The target is a bacteriocin immunity protein from Streptococcus.

Target sequence: MPQSKNEQDKKVLSVVQELSQLLIGYKYDEAWGKAGELSGLLKNTESLTLPSYMLDMLKQHLKSYYYQQEQVNKSHKAQLAIGHKLEDFQ

Starting nanobody, numbered sequentially along the chain: EVQLVESGGGLVQPGGSLTLSCAASGSIFYLLIMAWYRQAPGKKRELVAGITFFGFTTYMDSVKGRFTISRDNAKNSVYLQMNSLRAEDTAVYYCAALGFGPPFRRYWGQGTLVTVSS

A model of the two together, with the target as the first chain:
């Protein structure tokens, strides 16, 4: 696997940019999947040179992603993204 | 919670410039993405520009090269520099804030009116 620090940093930033565009465009199903991709990239940060405050902020955002995904899997397997139902009581 | 207050709107002649400001207060969690939308009378609200906490920007095609979005993370503020204004830029401009994590909630300001008229 090609694991240069610049390449891994660029991949993280690209996924963040894509996720941001999806959220701005109200594409919550795709945003949910992209957030999962970002979470996978952040499981091992040894190859990343992004500032630690950025990594910490991204990880804090994604902790709720993992928790919400786990609750959806336990309740039922609706591929209904939680984002489609965001107007439900939060 | 996030609260957003826009300012800087007004009346300007075609070709003129304005700077819109949006001051945000509340949880930094919701400030990862900030954006400007606009709504002209009788039209749907549309994205104008967006910026992430990390500085990534996006623009609708009709404003590229004329508008610049920027943010000051220390002040939790976002700005829209609008140059070469045209009559079709007339709208109420809204600041918005979005987070990455579920729930994907979008917070809105109350809007600031920009009128471009001779």
């Amino acid at each position: 696997m090609p694991q240069s620090k610049n390449e891994q940093d660029k991949k993280v930033l690209s996924v963040v940019q894509e996720l941001s565009q999806l959220l701005i465009g109200y594409k919550y199903d795709e945003a949910w999947g992209k957030a999962g991709e970002l979470s996978g990239l952040l499981k091992n940060t040894e190859s990343l040179t992004l500032p630690s405050y950025m990594l910490d902020m991204l990880k804090q955002h994604l902790k709720s992603y993992y928790y919400q995904q786990e609750q959806v899997n336990k309740s039922h397997k609706a591929q209904l993204a939680i984002g489609h139902k965001l107007e439900d009581f939060q | 919670e996030v609260q957003l207050v826009e300012s800087g709107g007004g009346l300007v002649q075609p070709g003129g410039s304005l700077t819109l400001s949006c001051a945000a207060s509340g949880s930094i969690f919701y400030l990862l993405i900030m954006a400007w939308y606009r709504q002209a009378p009788g039209k749907k609200r549309e994205l104008v520009a967006g910026i992430t906490f990390f500085g990534f920007t996006t623009y609708m095609d009709s404003v590229k090269g004329r508008f610049t979005i920027s943010r000051d993370n220390a002040k939790n503020s976002v700005y829209l520099q609008m140059n070469s204004l045209r009559a079709e830029d007339t709208a109420v401009y809204y600041c918005a804030a979005l987070g990455f994590g579920p729930p994907f909630r979008r917070y809105w300001g109350q809007g600031t009116l920009v009128t471009v008229s001779s």

All structures, and all verdicts on whether a substitution helps, harms or leaves binding alone, are computed rather than measured.

The first mutant combines F53N, F100M and F104Q, and is predicted to weaken binding. In the starting binder, Phe53 of CDR2 lies against target Tyr53 and Met57. In CDR3, Phe100 nestles among the target's helical residues Val16, Leu19, Ser20, Leu23, Leu58 and His61, while Phe104 meets target Leu23, Tyr28, Ala31 and Trp32. Taking these rings away plausibly costs hydrophobic packing, but the mutant cannot be placed reliably on the target, and no single substitution can be blamed.

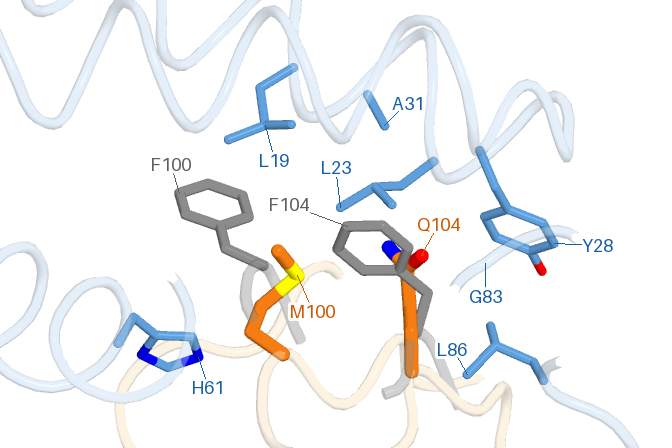
F100M and F104Q overlaid on the earlier pose, with old side chains in gray, new ones in orange, and target residues including Leu19, Leu23, Tyr28 and His61 in blue. In every panel, a dashed line is a polar contact in that particular model; some don't hold up in repeat predictions, and the text doesn't count them.

With F56W, G99L and R106L, predicted binding is reduced. The binder's Phe56 originally rests on target Leu13, Val16 and Gln17, and Gly99 grazes target Leu23 and His61. Its Arg106 hydrogen-bonds to target Tyr26 and the Leu23 backbone, which a leucine side chain cannot do. Added bulk at 56 and 99 could also matter, though there is no trustworthy pose to check.

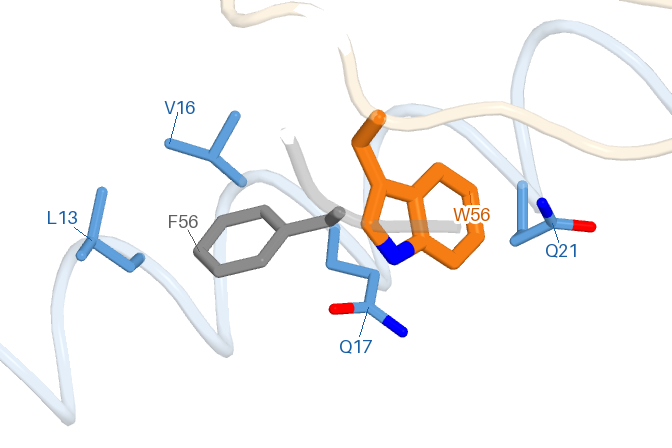
F56W beside target Leu13, Val16, Gln17 and Gln21.

The combination of L32Y, F56S and F104P is predicted to be deleterious. It enlarges a CDR1 residue that touches target Met57 and His61, and removes aromatic rings from both CDR2 and CDR3. The modelled complex is too uncertain to show which change matters.

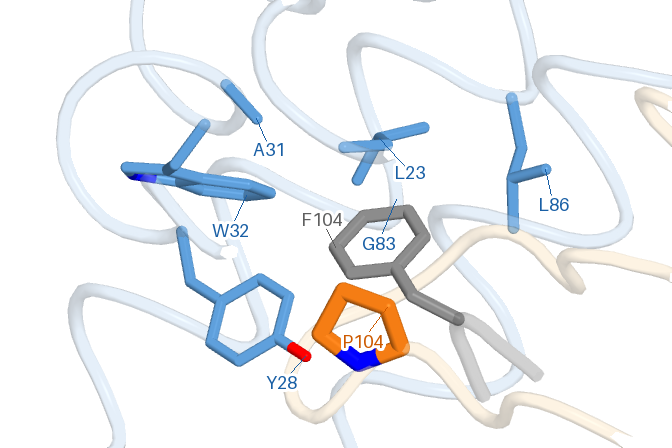
F104P with target Leu23, Tyr28, Ala31 and Trp32.

F100R, made alone, is predicted to weaken binding. No dependable pose emerges, but the chemistry suggests a reason: the binder's Phe100 sits largely among target leucines and a valine, which offer a charged group little compensation for leaving water. The starting design remains the current lead.

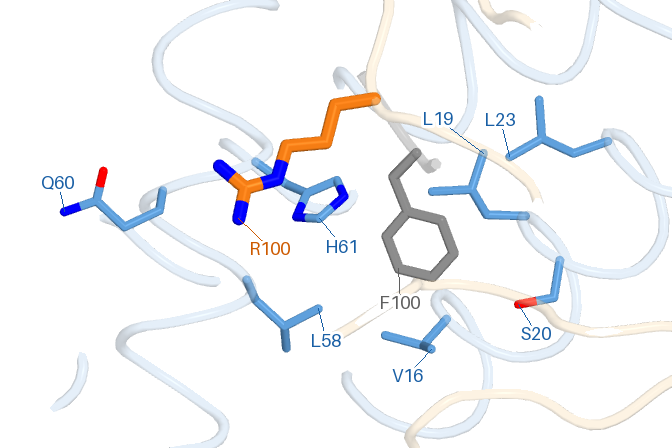
F100R overlaid on the earlier pose, among target Val16, Leu19, Leu23, Leu58 and His61.

F56Q, also made alone, is predicted to strengthen binding greatly. Where phenylalanine offered only packing, the binder's Gln56 hydrogen-bonds to the backbone of target Leu13 and still lies against Gln17. Nearby, binder Thr58 gains a hydrogen bond to target Gln21, and a backbone bond to target His61 passes from binder Phe29 to Phe100. An amide seems to suit this partly polar stretch of helix better than a ring does. This mutant becomes the current lead.

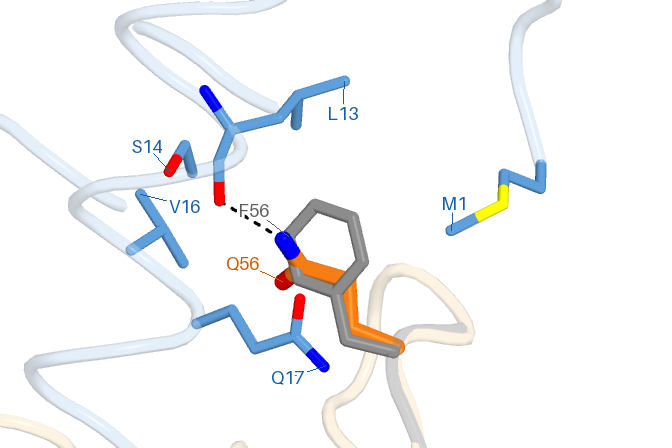
F56Q beside target Leu13, Ser14, Val16 and Gln17.

Adding F54L, F100L and R106F sharply reduces predicted binding. In the current lead, Phe54 covers target Val16, Met54 and Leu58, Phe100 packs in the adjoining patch, and Arg106 hydrogen-bonds to target Tyr26, Tyr28 and the backbones of Leu23 and Ile24. Shrinking both hydrophobic anchors while removing those bonds may be too much at once, although the mutant's placement is unresolved.

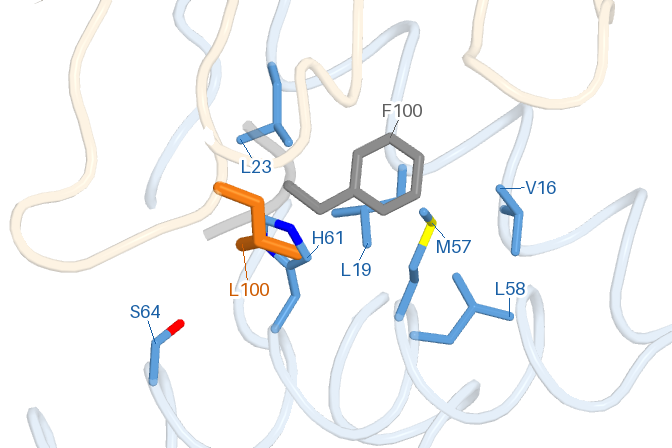
F100L overlaid on the earlier pose, near target Val16, Leu19, Leu23, Leu58 and His61.

A mutant carrying I28N, F54L and F104I is far inferior by the score. Binder position 28 loses its faint touch on target Met57. Leu54 keeps target Val16 and Met54 but no longer reaches Leu58, and Ile104 leaves target Leu23 and Tyr28 for Gln68 while staying on Tyr65. The whole binder shifts, perhaps because the smaller side chains fill their hydrophobic sites less well.

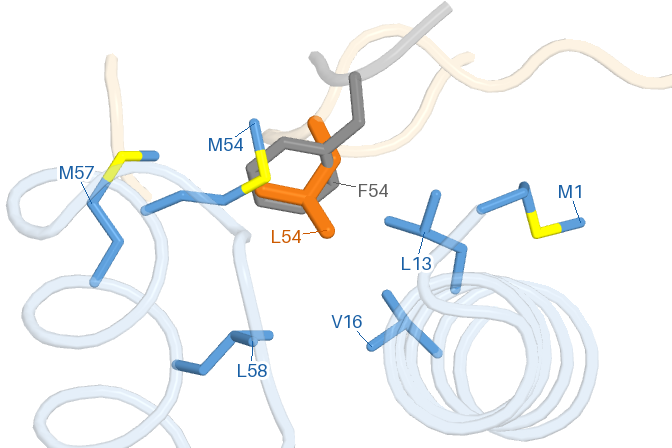
F54L with target Val16, Met54, Met57 and Leu58.

Together, T52N, P103T and F104P are predicted to be beneficial. In CDR2, Thr52 only brushed target Ser20, whereas Asn52 hydrogen-bonds to it. In CDR3, Thr103 picks up a contact with target Tyr28, and Pro104 retains target Leu23 and Tyr28 while giving up Tyr65. An aromatic ring is apparently dispensable at 104, even though F104P appeared earlier in an inferior combination. The credit cannot be divided, and all three substitutions pass into the current lead.

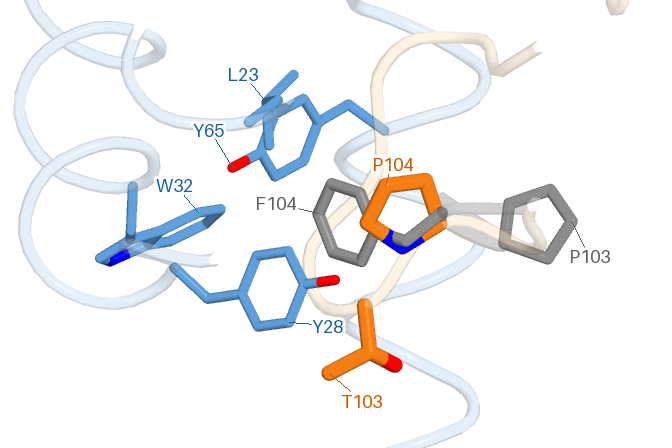
F104P and P103T near target Leu23, Tyr28, Trp32 and Tyr65.

F54Y, T58Y and P104L come next, and predicted binding is reduced. Both new tyrosines keep their predecessors' packing partners. The visible difference lies in CDR3, where Leu104 abandons target Leu23 and Tyr28 for Gln68, and binder Thr103 also loses Tyr28. Uncovering that patch may explain the decline, though a hydroxyl in the nonpolar surroundings of binder position 54 could contribute.

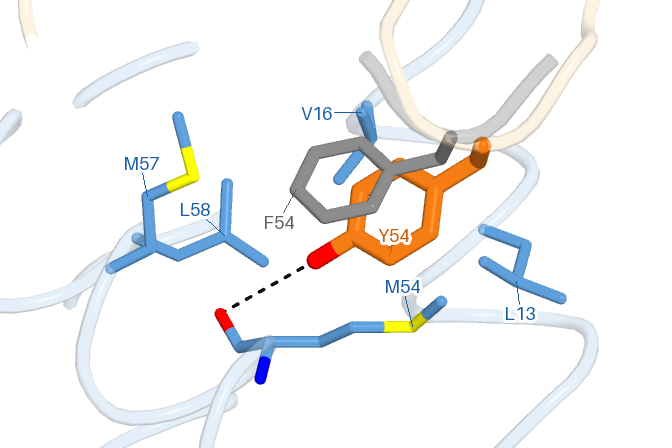
F54Y against target Val16, Met54, Met57 and Leu58.

With F100L, T103P and R106H, predicted binding is essentially unchanged. The binder's Leu100 keeps target Leu19 and finds Ala35, but gives up the ring's other packing partners. Pro103 makes no lasting contact, while His106 lies against target Tyr26 and Tyr28 and preserves a hydrogen bond to the latter. Gains and losses appear to balance, and the current lead is kept.

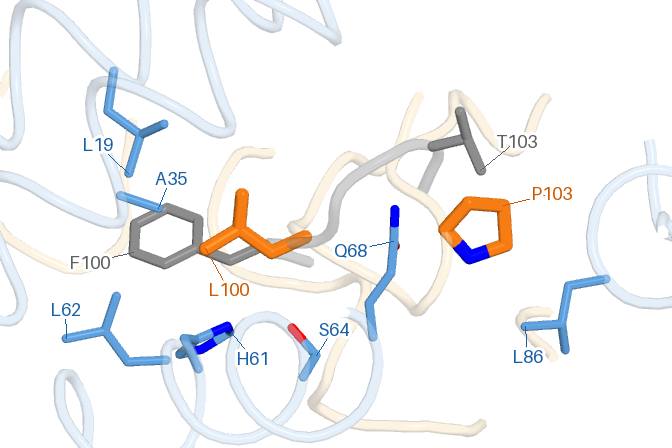
F100L and T103P with target Leu19, Ala35, His61, Ser64 and Gln68.

The related set F100L, T103P and R106F is predicted to be strongly deleterious. Phe106 touches target Tyr26 without hydrogen bonding, Leu100 now packs only against target His61, and binder Phe29 loses target Gln60 and His61. This mutant differs from the previous one only at 106, so histidine is favored over phenylalanine in this background. One interpretation is that a polar tether there matters when the rest of CDR3 is less well seated.

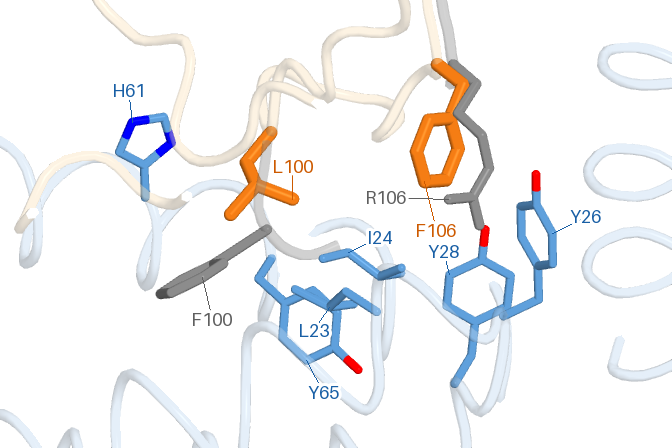
F100L and R106F, with the old binder overlaid on the new pose, near target Leu23, Tyr26, Tyr28 and His61.

Introducing F29T, F54I and G101Y is predicted to weaken binding. The binder's Phe29 lay against target Gln60, His61 and Ser64, a surface that Thr29 hardly reaches. Ile54 loses target Leu58, just as leucine did. Tyr101 trades glycine's backbone hydrogen bond to target Tyr65 for packing against Ser64 and Tyr67. The binder also moves on the target, so the cost is hard to localize.

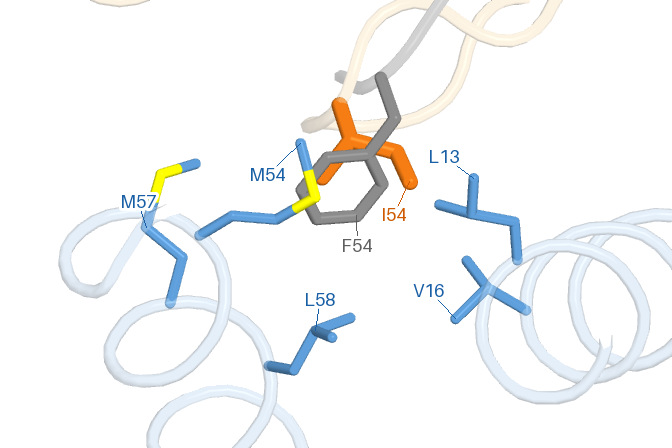
F54I beside target Val16, Met54, Met57 and Leu58.

When Y30S, L31S and R106F are combined, predicted binding is improved. Neither CDR1 position had a stable contact, and Ser31 now only skims target His61. Phe106 stays against target Tyr26 but gives up arginine's hydrogen bonds. Elsewhere, binder Tyr37, Asn52 and Phe53 gain packing on target Tyr26, Ser20 and Val16 respectively, while binder Phe29 loses contacts. These exchanges do not clearly explain the gain. Both earlier mutants with R106F also carried F100L, so its effect may depend on keeping Phe100. All three substitutions join the current lead.

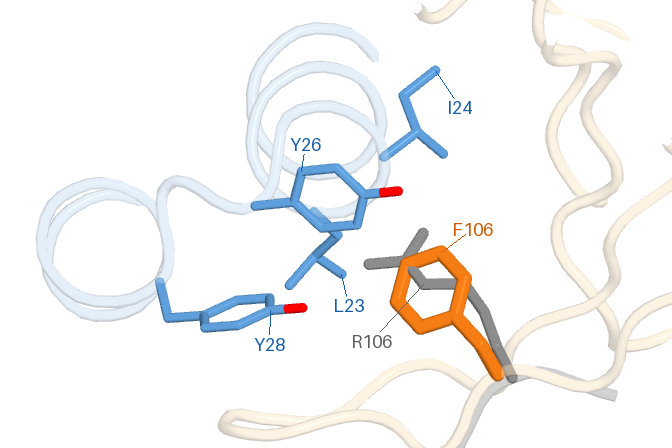
R106F with target Leu23, Ile24, Tyr26 and Tyr28.

The single substitution N52H is predicted to weaken binding severely. The binder's Asn52 both packs against and hydrogen-bonds to target Ser20, and with histidine no convincing complex is obtained. Histidine can form hydrogen bonds too, so its larger, rigid ring is the likely problem at this close contact.

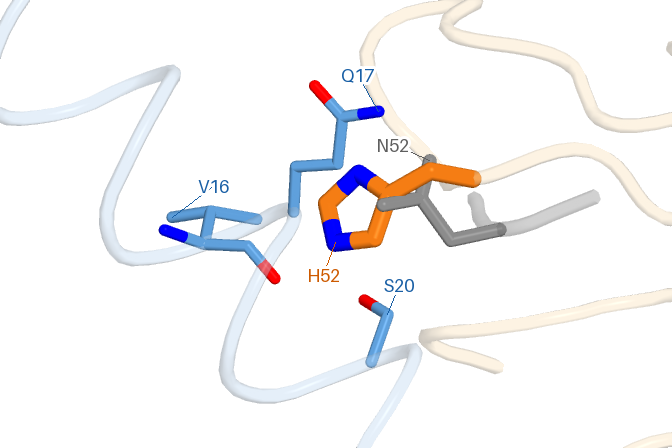
N52H near target Val16, Gln17 and Ser20.

G101L on its own is inferior by the score. The binder's glycine made only glancing contacts, whereas Leu101 reaches target Leu19, Ala35, His61, Leu62 and Tyr65. Several of these are partners of binder Phe100, which loses Tyr65 and picks up target Val16 and Leu38, while CDR2 sheds some packing. The leucine may be competing with its neighbor, a reminder that added contacts can disturb existing ones.

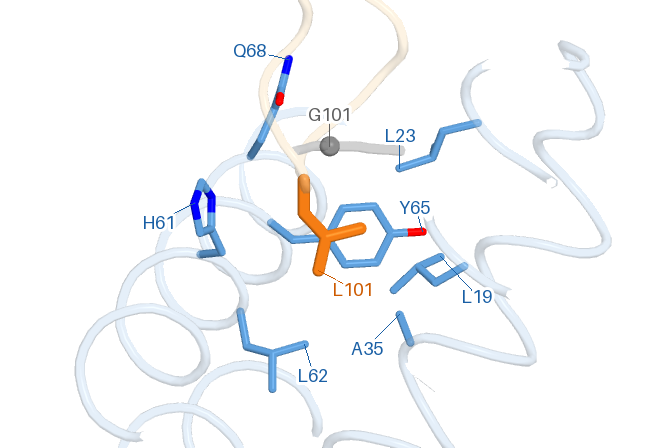
G101L among target Leu19, Ala35, His61, Leu62 and Tyr65.

S31R is predicted to be neutral. The longer CDR1 side chain comes near target Met57 and Gln60 as well as His61, but engages none firmly, which probably explains the indifference. The current lead keeps Ser31.

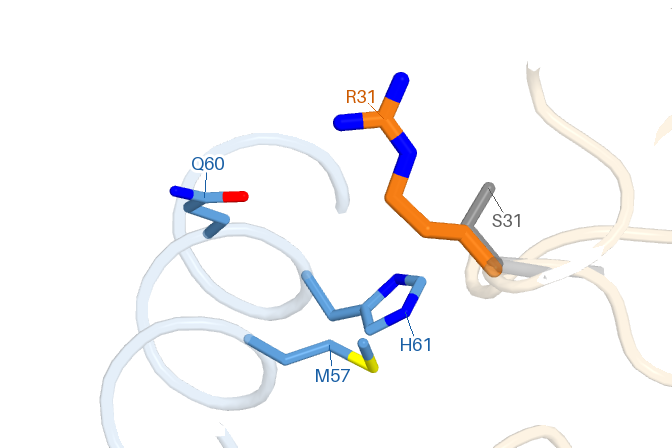
S31R near target Met57, Gln60 and His61.

With T58E, F100H and P104V, predicted binding is greatly reduced. Each alters an established binder contact: Thr58 hydrogen-bonds to target Gln21, Phe100 lies among target Leu19, Leu23, His61 and Tyr65, and Pro104 covers target Leu23 and Tyr28. A more polar residue at 100 may be unwelcome, as arginine suggested, but the mutant has no reliable pose and the three effects cannot be separated.

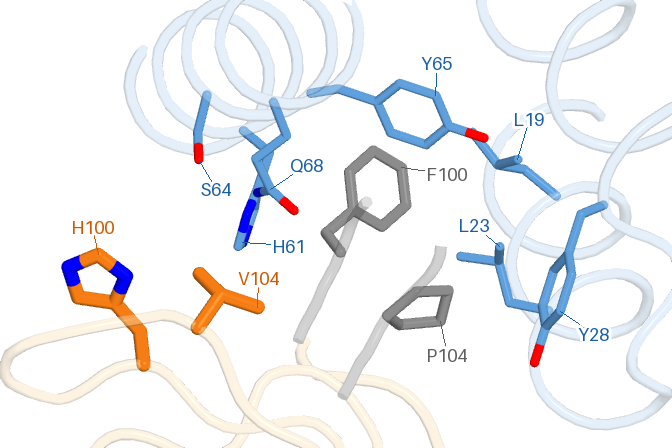
F100H and P104V overlaid on the earlier pose, with target Leu19, Leu23, Tyr28, His61 and Tyr65.

The best design overall carries Y30S, L31S, T52N, F56Q, P103T, F104P and R106F. It is far superior to the starting nanobody by the score, and its interface is modelled with confidence.

Final sequence: EVQLVESGGGLVQPGGSLTLSCAASGSIFSSLIMAWYRQAPGKKRELVAGINFFGQTTYMDSVKGRFTISRDNAKNSVYLQMNSLRAEDTAVYYCAALGFGPTPRFYWGQGTLVTVSS

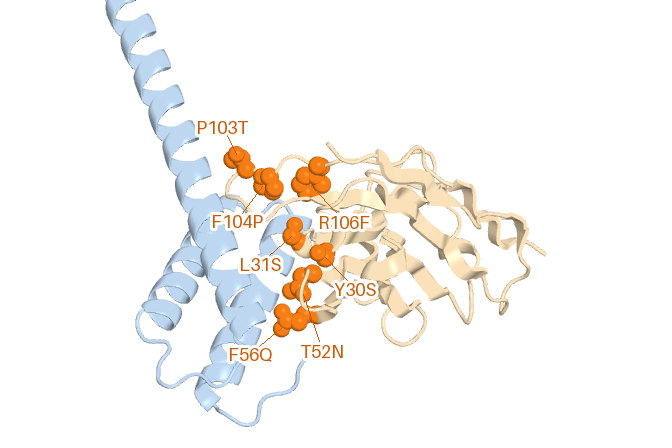
The final complex, with the target in pale blue, the binder in pale orange, and side chains that differ from the start as orange spheres.

The predictions favor a binder that covers this target's hydrophobic helical face with aromatic rings. Binder Phe53 and Phe54 lie over target Val16, Met57 and Leu58, and Phe100 over target Leu19, Leu23, His61 and Tyr65. Every mutant that replaces Phe54 fares worse, though none changes it alone. Beside this core, modestly sized polar side chains are preferred, with binder Asn52 bonding to target Ser20, Thr58 to target Gln21, and Gln56 to the target backbone at Leu13 and Gln17. Glutamine at 56 is the only gain traced to a single substitution.

Around target Leu23, Ile24, Tyr26 and Tyr28, the favored design relies on framework Tyr37 and Leu47, with Leu98 and a compact Pro104 from CDR3, while binder Pro102 rests on the helix bearing target Tyr65 and Gln68. Binder position 106 can meet target Tyr26 with arginine, histidine or phenylalanine, depending on the surrounding sequence, and position 31 accepts serine or arginine. The predictions argue against arginine, and probably other polar residues, at 100, histidine at 52, bulk in place of Gly101, and substitutions that draw position 104 away from target Leu23 and Tyr28.